The target was phosphatidylglycerophosphatase A from the Terrabacteria group, possibly a single domain of it: MSKPKLLYNRDEMLKINIDTLKNRCNVSVLDIAKIAQQQQSKYYPGIDINLCVESVEKILTFRDVFHHIQFAAEVDRLAEEKMFKGPIQDILFYDLGLFGIDETIGLDVARNYGAIGQTNFGDIDVNKHGIVKRLNDAGKTEGIVHTMMDDIVGAIAAAASTRVAQVMNEDIALENPSYQKISLFDLKKRKR

The starting design was a 64-residue minibinder: MEEIYQYIIEFYKEEGIQPPGMLKFIAFLFEAAKEGDEGAEKVLQFLADFLREYRKKIENRDDQ

The two are predicted to dock like this:
Amino acid sequence: MSKPKLLYNRDEMLKINIDTLKNRCNVSVLDIAKIAQQQQSKYYPGIDINLCVESVEKILTFRDVFHHIQFAAEVDRLAEEKMFKGPIQDILFYDLGLFGIDETIGLDVARNYGAIGQTNFGDIDVNKHGIVKRLNDAGKTEGIVHTMMDDIVGAIAAAASTRVAQVMNEDIALENPSYQKISLFDLKKRKR
Amino acid sequence: MEEIYQYIIEFYKEEGIQPPGMLKFIAFLFEAAKEGDEGAEKVLQFLADFLREYRKKIENRDDQ
Repeated sequence: MSKPKLLYNRDEMLKINIDTLKNRCNVSVLDIAKIAQQQQSKYYPGIDINLCVESVEKILTFRDVFHHIQFAAEVDRLAEEKMFKGPIQDILFYDLGLFGIDETIGLDVARNYGAIGQTNFGDIDVNKHGIVKRLNDAGKTEGIVHTMMDDIVGAIAAAASTRVAQVMNEDIALENPSYQKISLFDLKKRKR
Repeated sequence: MEEIYQYIIEFYKEEGIQPPGMLKFIAFLFEAAKEGDEGAEKVLQFLADFLREYRKKIENRDDQ
């Protein structure tokens, strides 16, 4: 009899991830969904917030996301407790930058939706919108560390934003079959 | 600390979950732990324990 490879089901991972985000950084699914909605609103009118919530919840069922969240939460917790020694304690506690490691960890999560997910993560990280800005600013409050979780939340938002765009594109194609043959690159060429 | 680190690396290799950023940071923490960094040691121990619990649930399902 072959051993099953699955350890946690999707509902278990979703529940644990939601609890961890709330307990570590007071971030809800809705908080992240609003970032995804805002990012995609410049490309698609009338994005349903429920689609954004569904997209965030989907991302939170991914096994690699589960591992990243649990890892990031523990690093931040131990930095709050000042358990690290040398420069890494200051880097984590004051959010001084992990030599690109924290950005690379965020890209690991965002790439669940390929290169578009990574591009959306870069935009959120640079522009510090919504809850990502709140987390970034709150990390300067005495004794609170969100250094690792800051990038994870942004990456989840980027992945959810990418899923929202994919769903919206599929809906447009279903309603306008001839439009499906005209990509944004094709429209750009005709405007020249 | 070497045994814990190797367990973590081999787990992700076997599971097909090979997150380059996370693994890079784990390697950094391993070097810090070898230098006596208590926080790095605790993160690596936490991760090993998390992965053992992850694998233990699979074994429990096989018993049913």

The site centred on the target's helical stretch from R63 to L78, flanked by M83 to I88, L98 to R111 and the N-terminal loop. The binder met it mainly with its second and third helices. All structures and effects described here were computed, not measured. Each mutant was compared with the parent, the best design up to that point, and every substitution was in the binder.

The first mutant was K24R+L29F, both in helix 2. K24 had grazed target I101, and L29 had rested on target F71. In the model, the pair appeared to improve binding, and this became the parent. F29 reached target V75 and F84 as well as F71, while R24 only brushed target I101 and T104. The larger ring probably filled the hydrophobic patch better, though neither substitution was tested alone.

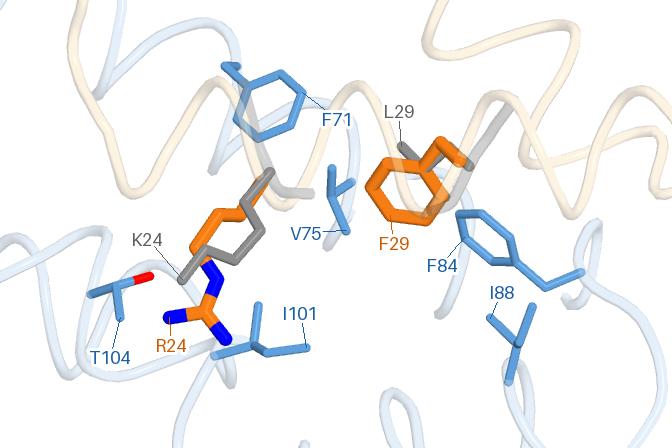
L29F and K24R near target F71, V75, F84, I101 and T104, with old side chains gray, new ones orange and target residues blue. Only one of the repeated predictions is pictured each time, with dashes for its possible hydrogen bonds; the discussion ignores those that don't recur across predictions.

F29M+E53T replaced that ring and a helix 3 glutamate that just reached target L7. Predicted affinity was far lower than the parent's. M29 lay against target F84 and I88 but left F71 and V75, and T53 settled on target L7 and Y8. A flexible methionine may have been a poor replacement for the ring, although T53 could have contributed.

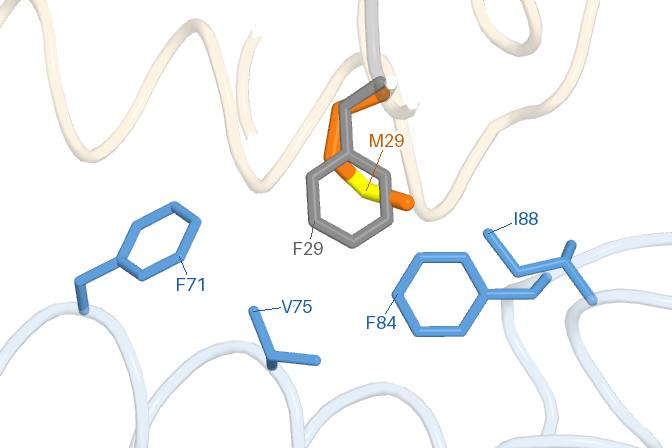
F29M with target F71, V75, F84 and I88.

F29Y+A40Y added a hydroxyl to the ring lying on target F71, V75 and F84, and enlarged an alanine that grazed F84. The computed outcome was a large loss, with no reliable placement of the binder. Crowding near target F84, or a hydroxyl buried among nonpolar groups, could have been responsible.

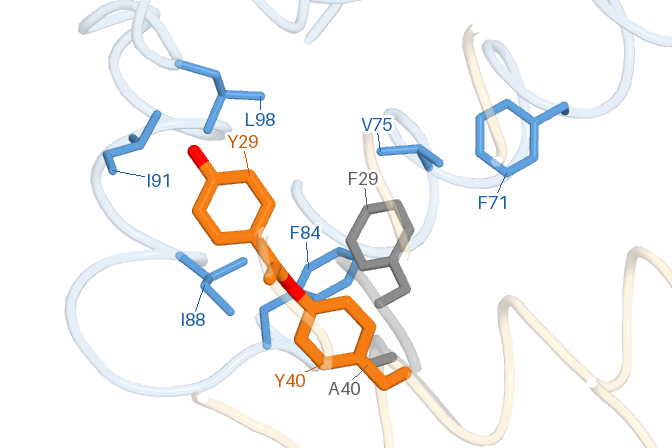
F29Y and A40Y laid onto the parent's pose, near target F71, V75, F84 and I88.

In I26T+D37L+F46L+K57F, I26 had skimmed target F71, and the loop residue D37 had lain on target F84 and K85, hydrogen-bonding to the K85 backbone. F46 had covered target Q70 and E74, and K57 had met target L7 and Y8. This mutant was predicted to bind far worse, and its position on the target was uncertain. Leucine cannot make a side-chain hydrogen bond at 37, but that was only one possible cause.

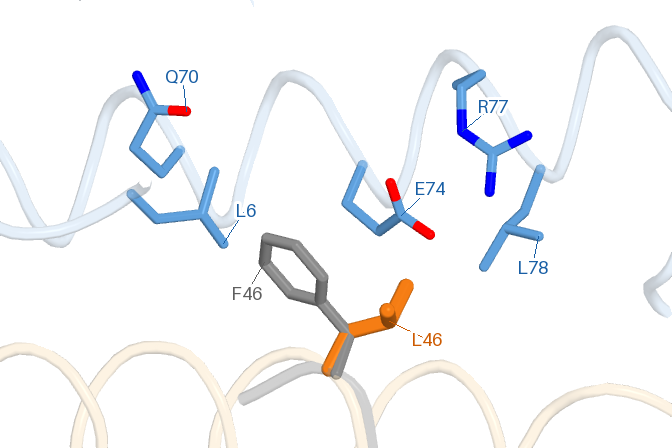
F46L laid onto the parent's pose, near target Q70, E74, R77 and L78.

F25A+Y54W changed two aromatics. F25 in helix 2 had touched target F71, L98, I101, D102, I105 and M148, and Y54 in helix 3 had touched target L7, F66 and H67. The mutant outperformed the parent in predicted binding and replaced it. A25 kept only target F71, W54 lay on target M13 and F66, and binder F28 gained target I101. Removing bulk may have let helix 2 seat better, or the broader tryptophan may have supplied the gain. Either way, a well-connected residue had proved dispensable.

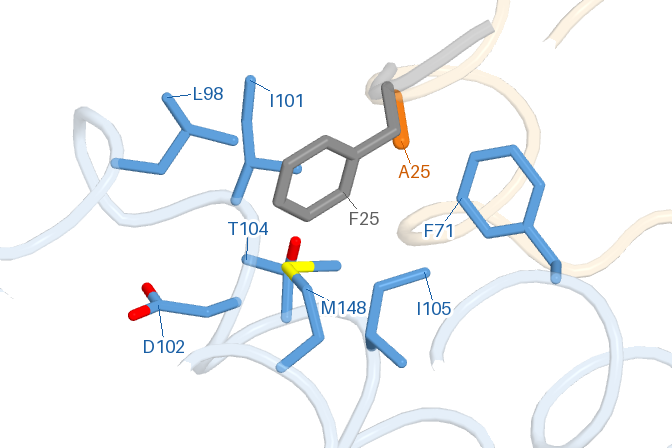
F25A with target F71, L98, I101, D102, I105 and M148.

Q18K+P19V+M22L+I58Q fell mostly around the start of helix 2. Q18 had no stable partner, P19 sat on target H68, and I58 grazed target K5. M22 lay among target H67, H68, F71 and I105, with its backbone bonded to target D108. Modelled affinity rose, and all four substitutions were carried forward. The K18 backbone formed a hydrogen bond to target R111, V19 stayed on H68, and L22 kept H68, F71 and D108, while Q58 had no lasting contact. Since the new bond used the backbone, a better loop shape seemed likelier than a benefit from lysine's charge.

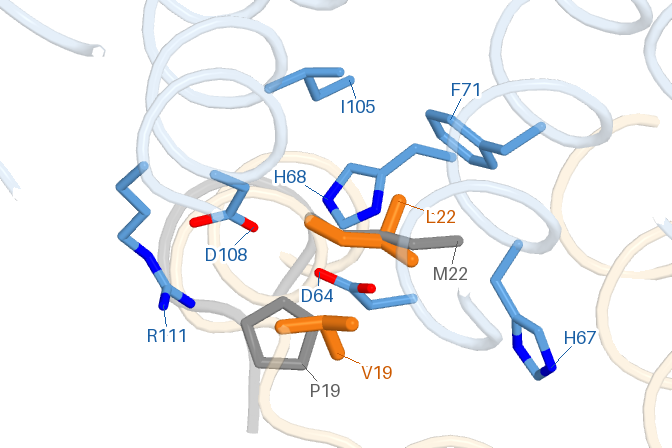
M22L and P19V near target D64, H67, H68, F71, D108 and R111.

A32K+D37E+F50A+R61I altered an alanine beside target I88, the aspartate bonded to target K85, a ring on target F66, H67 and Q70, and an arginine on target L6. In the model, binding appeared weaker. K32 leaned on I88 and E37 preserved the aspartate's contacts, but A50 and I61 no longer engaged the target. Those vacated surfaces were the likeliest cost.

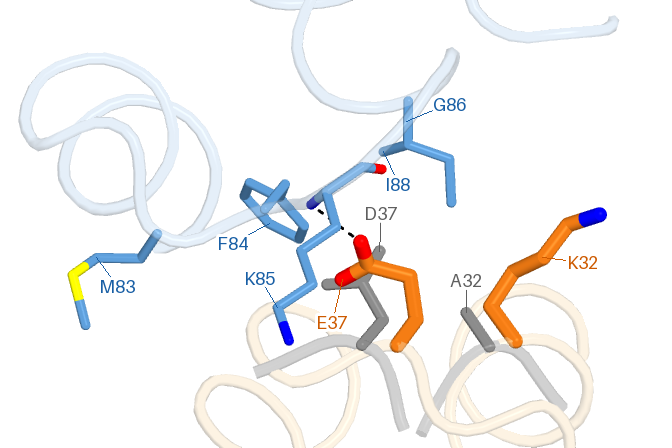
D37E and A32K near target M83, F84, K85 and I88.

E10Q+G16N changed residues in helix 1 and the following loop, neither with a steady partner on the target. Predicted affinity was about the same, so the parent stayed. The new side chains also remained clear of the interface, which probably explained the tolerance.

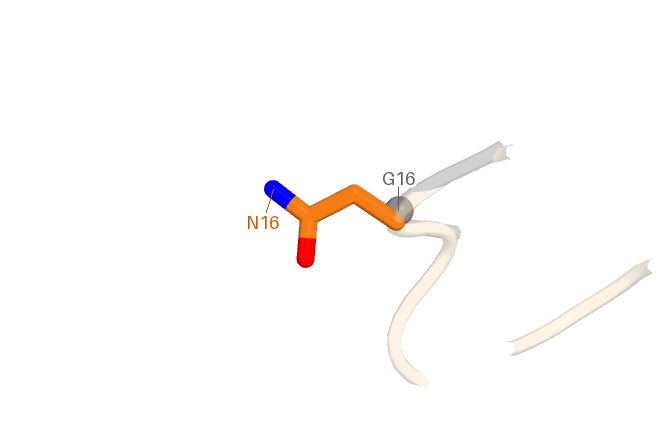
G16N, with no target residue close enough to be drawn.

F29L+D37N+V43S+F46L took in F29 on the target F71 patch, D37 at target K85, V43 among target F71, E74, V75 and L78, and F46 on target Q70 and E74. The computed result was a severe loss, leaving no trustworthy pose. Leucine at 29 had been workable in the starting design, so the damage probably involved more, perhaps the polar serine in a largely hydrophobic spot or the missing ring at 46.

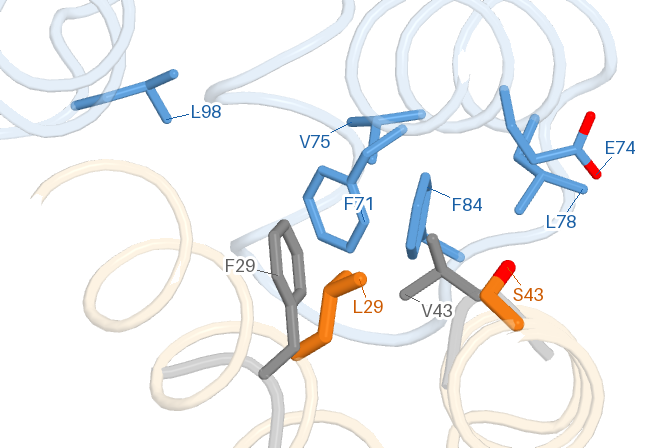
F29L and V43S near target F71, E74, V75, L78 and F84.

In G21M+F28H+L47K+F50A, the G21 backbone had bonded to target D108, and F28 had nestled among target I88, L98, F99 and I101. L47 had touched target F71, and F50 had covered target F66, H67 and Q70. The mutant was expected to bind far worse and could not be placed with confidence. Bulk at a close backbone approach, polar groups on hydrophobic surface and a deleted ring were all plausible causes.

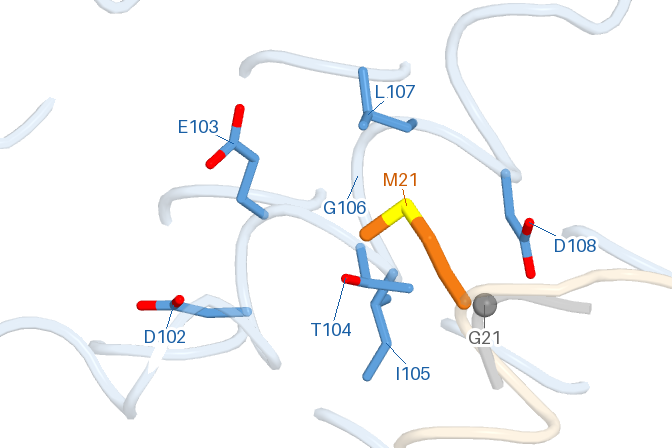
G21M laid onto the parent's pose, near target T104, I105, G106 and D108.

A40K+R61H replaced the alanine next to target F84 and the arginine on target L6. It fell far short of the parent in predicted binding. K40 still only grazed F84, H61 brushed target L7, and binder F28 lost target L98. These small shifts did not explain so large a drop, though this result and the A40Y mutant both suggested little room at 40.

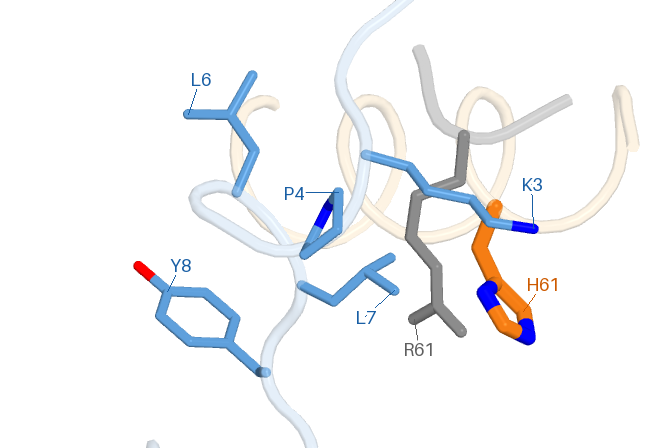
R61H with target K3, P4, L6, L7 and Y8.

E14D+K42L changed a helix 1 glutamate away from the interface and a helix 3 lysine lying on target L78 and M83. Modelled affinity hardly moved, and neither substitution was kept. D14 stayed out of contact and L42 held both partners, suggesting that lysine had served through its aliphatic stem.

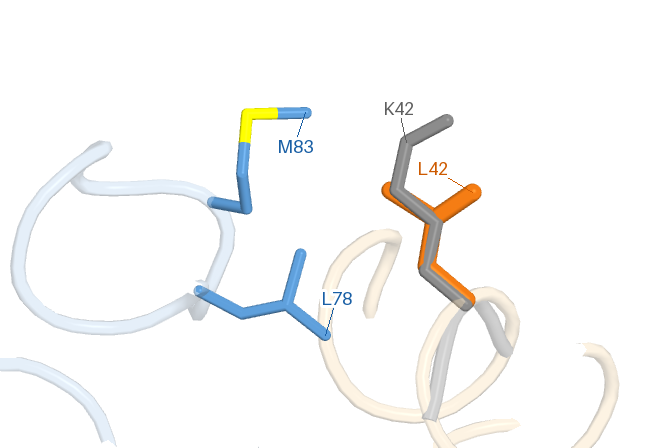
K42L with target L78 and M83.

K42L+Q45L paired the same change at target L78 and M83 with one at a glutamine that had no steady contact. The binder appeared no better or worse in the model. L45 found no partner, so its added hydrophobicity presumably went unused.

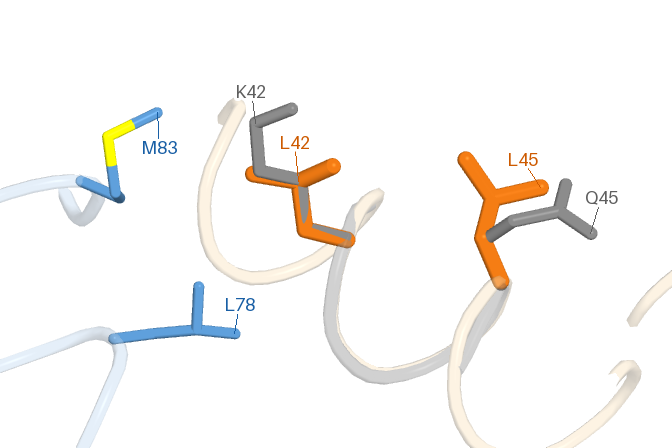
K42L and Q45L, with target L78 and M83.

K42L+D49N again replaced that lysine, along with a helix 3 aspartate that did not engage the target. Predicted affinity matched the parent's. L42 packed as before and N49 stayed free, so the charge at 49 seemed unimportant.

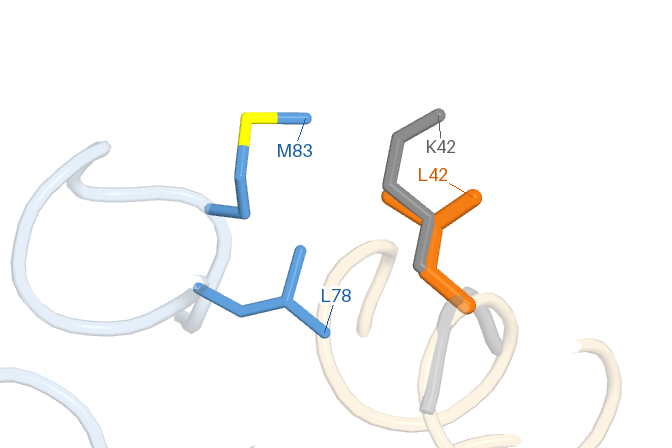
K42L beside target L78 and M83.

E41I+L51A changed a noncontacting glutamate and a leucine that skimmed target H67. The computed outcome was essentially no change, and the parent was retained. Neither new residue held the target, while binder I17 picked up H67. The leucine's light contact had apparently been worth little.

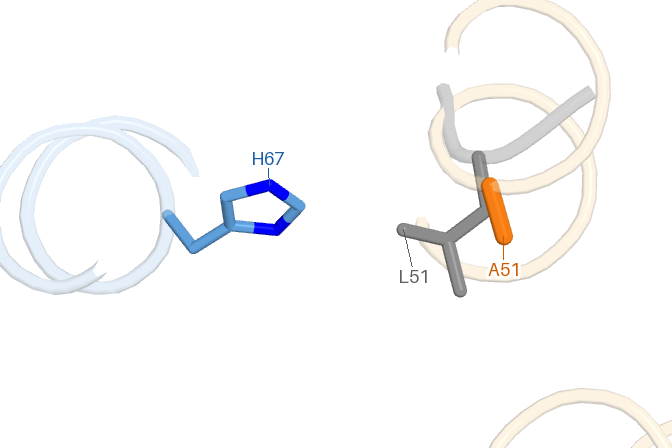
L51A with target H67.

V19L+K42L+F46Y+L51A involved V19 on target H68, K42 on target L78 and M83, F46 on target Q70 and E74, and L51 near target H67. Binding was predicted to be far worse. L19 added target D64 and Y46 lost Q70, while L42 kept its partners and A51 had none. Because K42L and L51A had been tolerated earlier, suspicion fell on the larger loop residue or the tyrosine hydroxyl, though the contacts did not settle it.

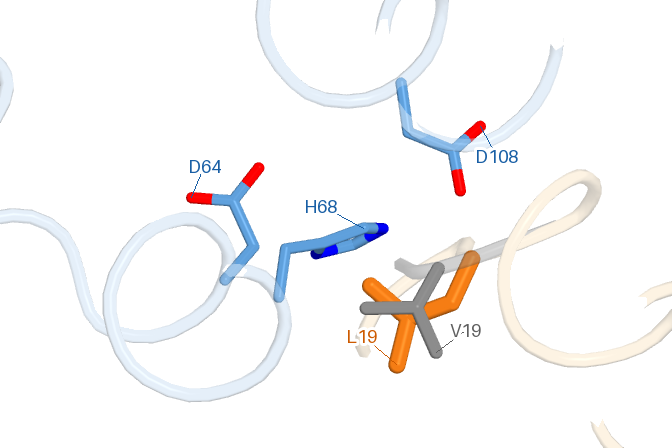
V19L with target D64, H68 and D108.

The best design carried Q18K+P19V+M22L+K24R+F25A+L29F+Y54W+I58Q. It had a confidently modelled interface and was predicted to bind far better than the start: MEEIYQYIIEFYKEEGIKVPGLLRAIAFFFEAAKEGDEGAEKVLQFLADFLREWRKKQENRDDQ

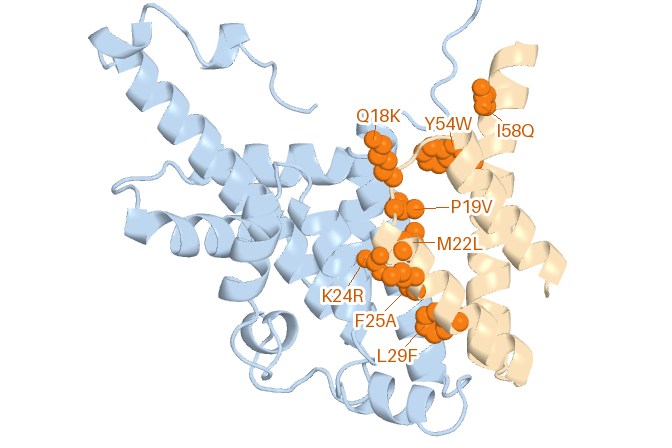
The final complex, with the target pale blue, the binder pale orange and side chains that differ from the start as orange spheres.

The predictions favored hydrophobic cover around target F71, supplied by binder L22, F29, V43 and L47, with a small alanine at 25 and F28 against target I88, L98, F99 and I101. Along helix 3 they favored aromatics: F46 on target Q70 and E74, and F50 and W54 on target F66 and H67. Hydrogen bonds framed this core, from the binder backbone at 21 and 22 to target D108, at 18 to target R111 and at 39 to target M83, and from binder Y12 to target H67 and D37 to target K85. Position 42 accepted lysine or leucine, and 10, 14, 16, 41, 45, 49 and 51 tolerated the changes tried.

The predictions argued against enlarging A40 or G21, putting polar groups into the hydrophobic core, and replacing F29, F46, F50 or R61. Those substitutions always came with others, so each warning remained an inference.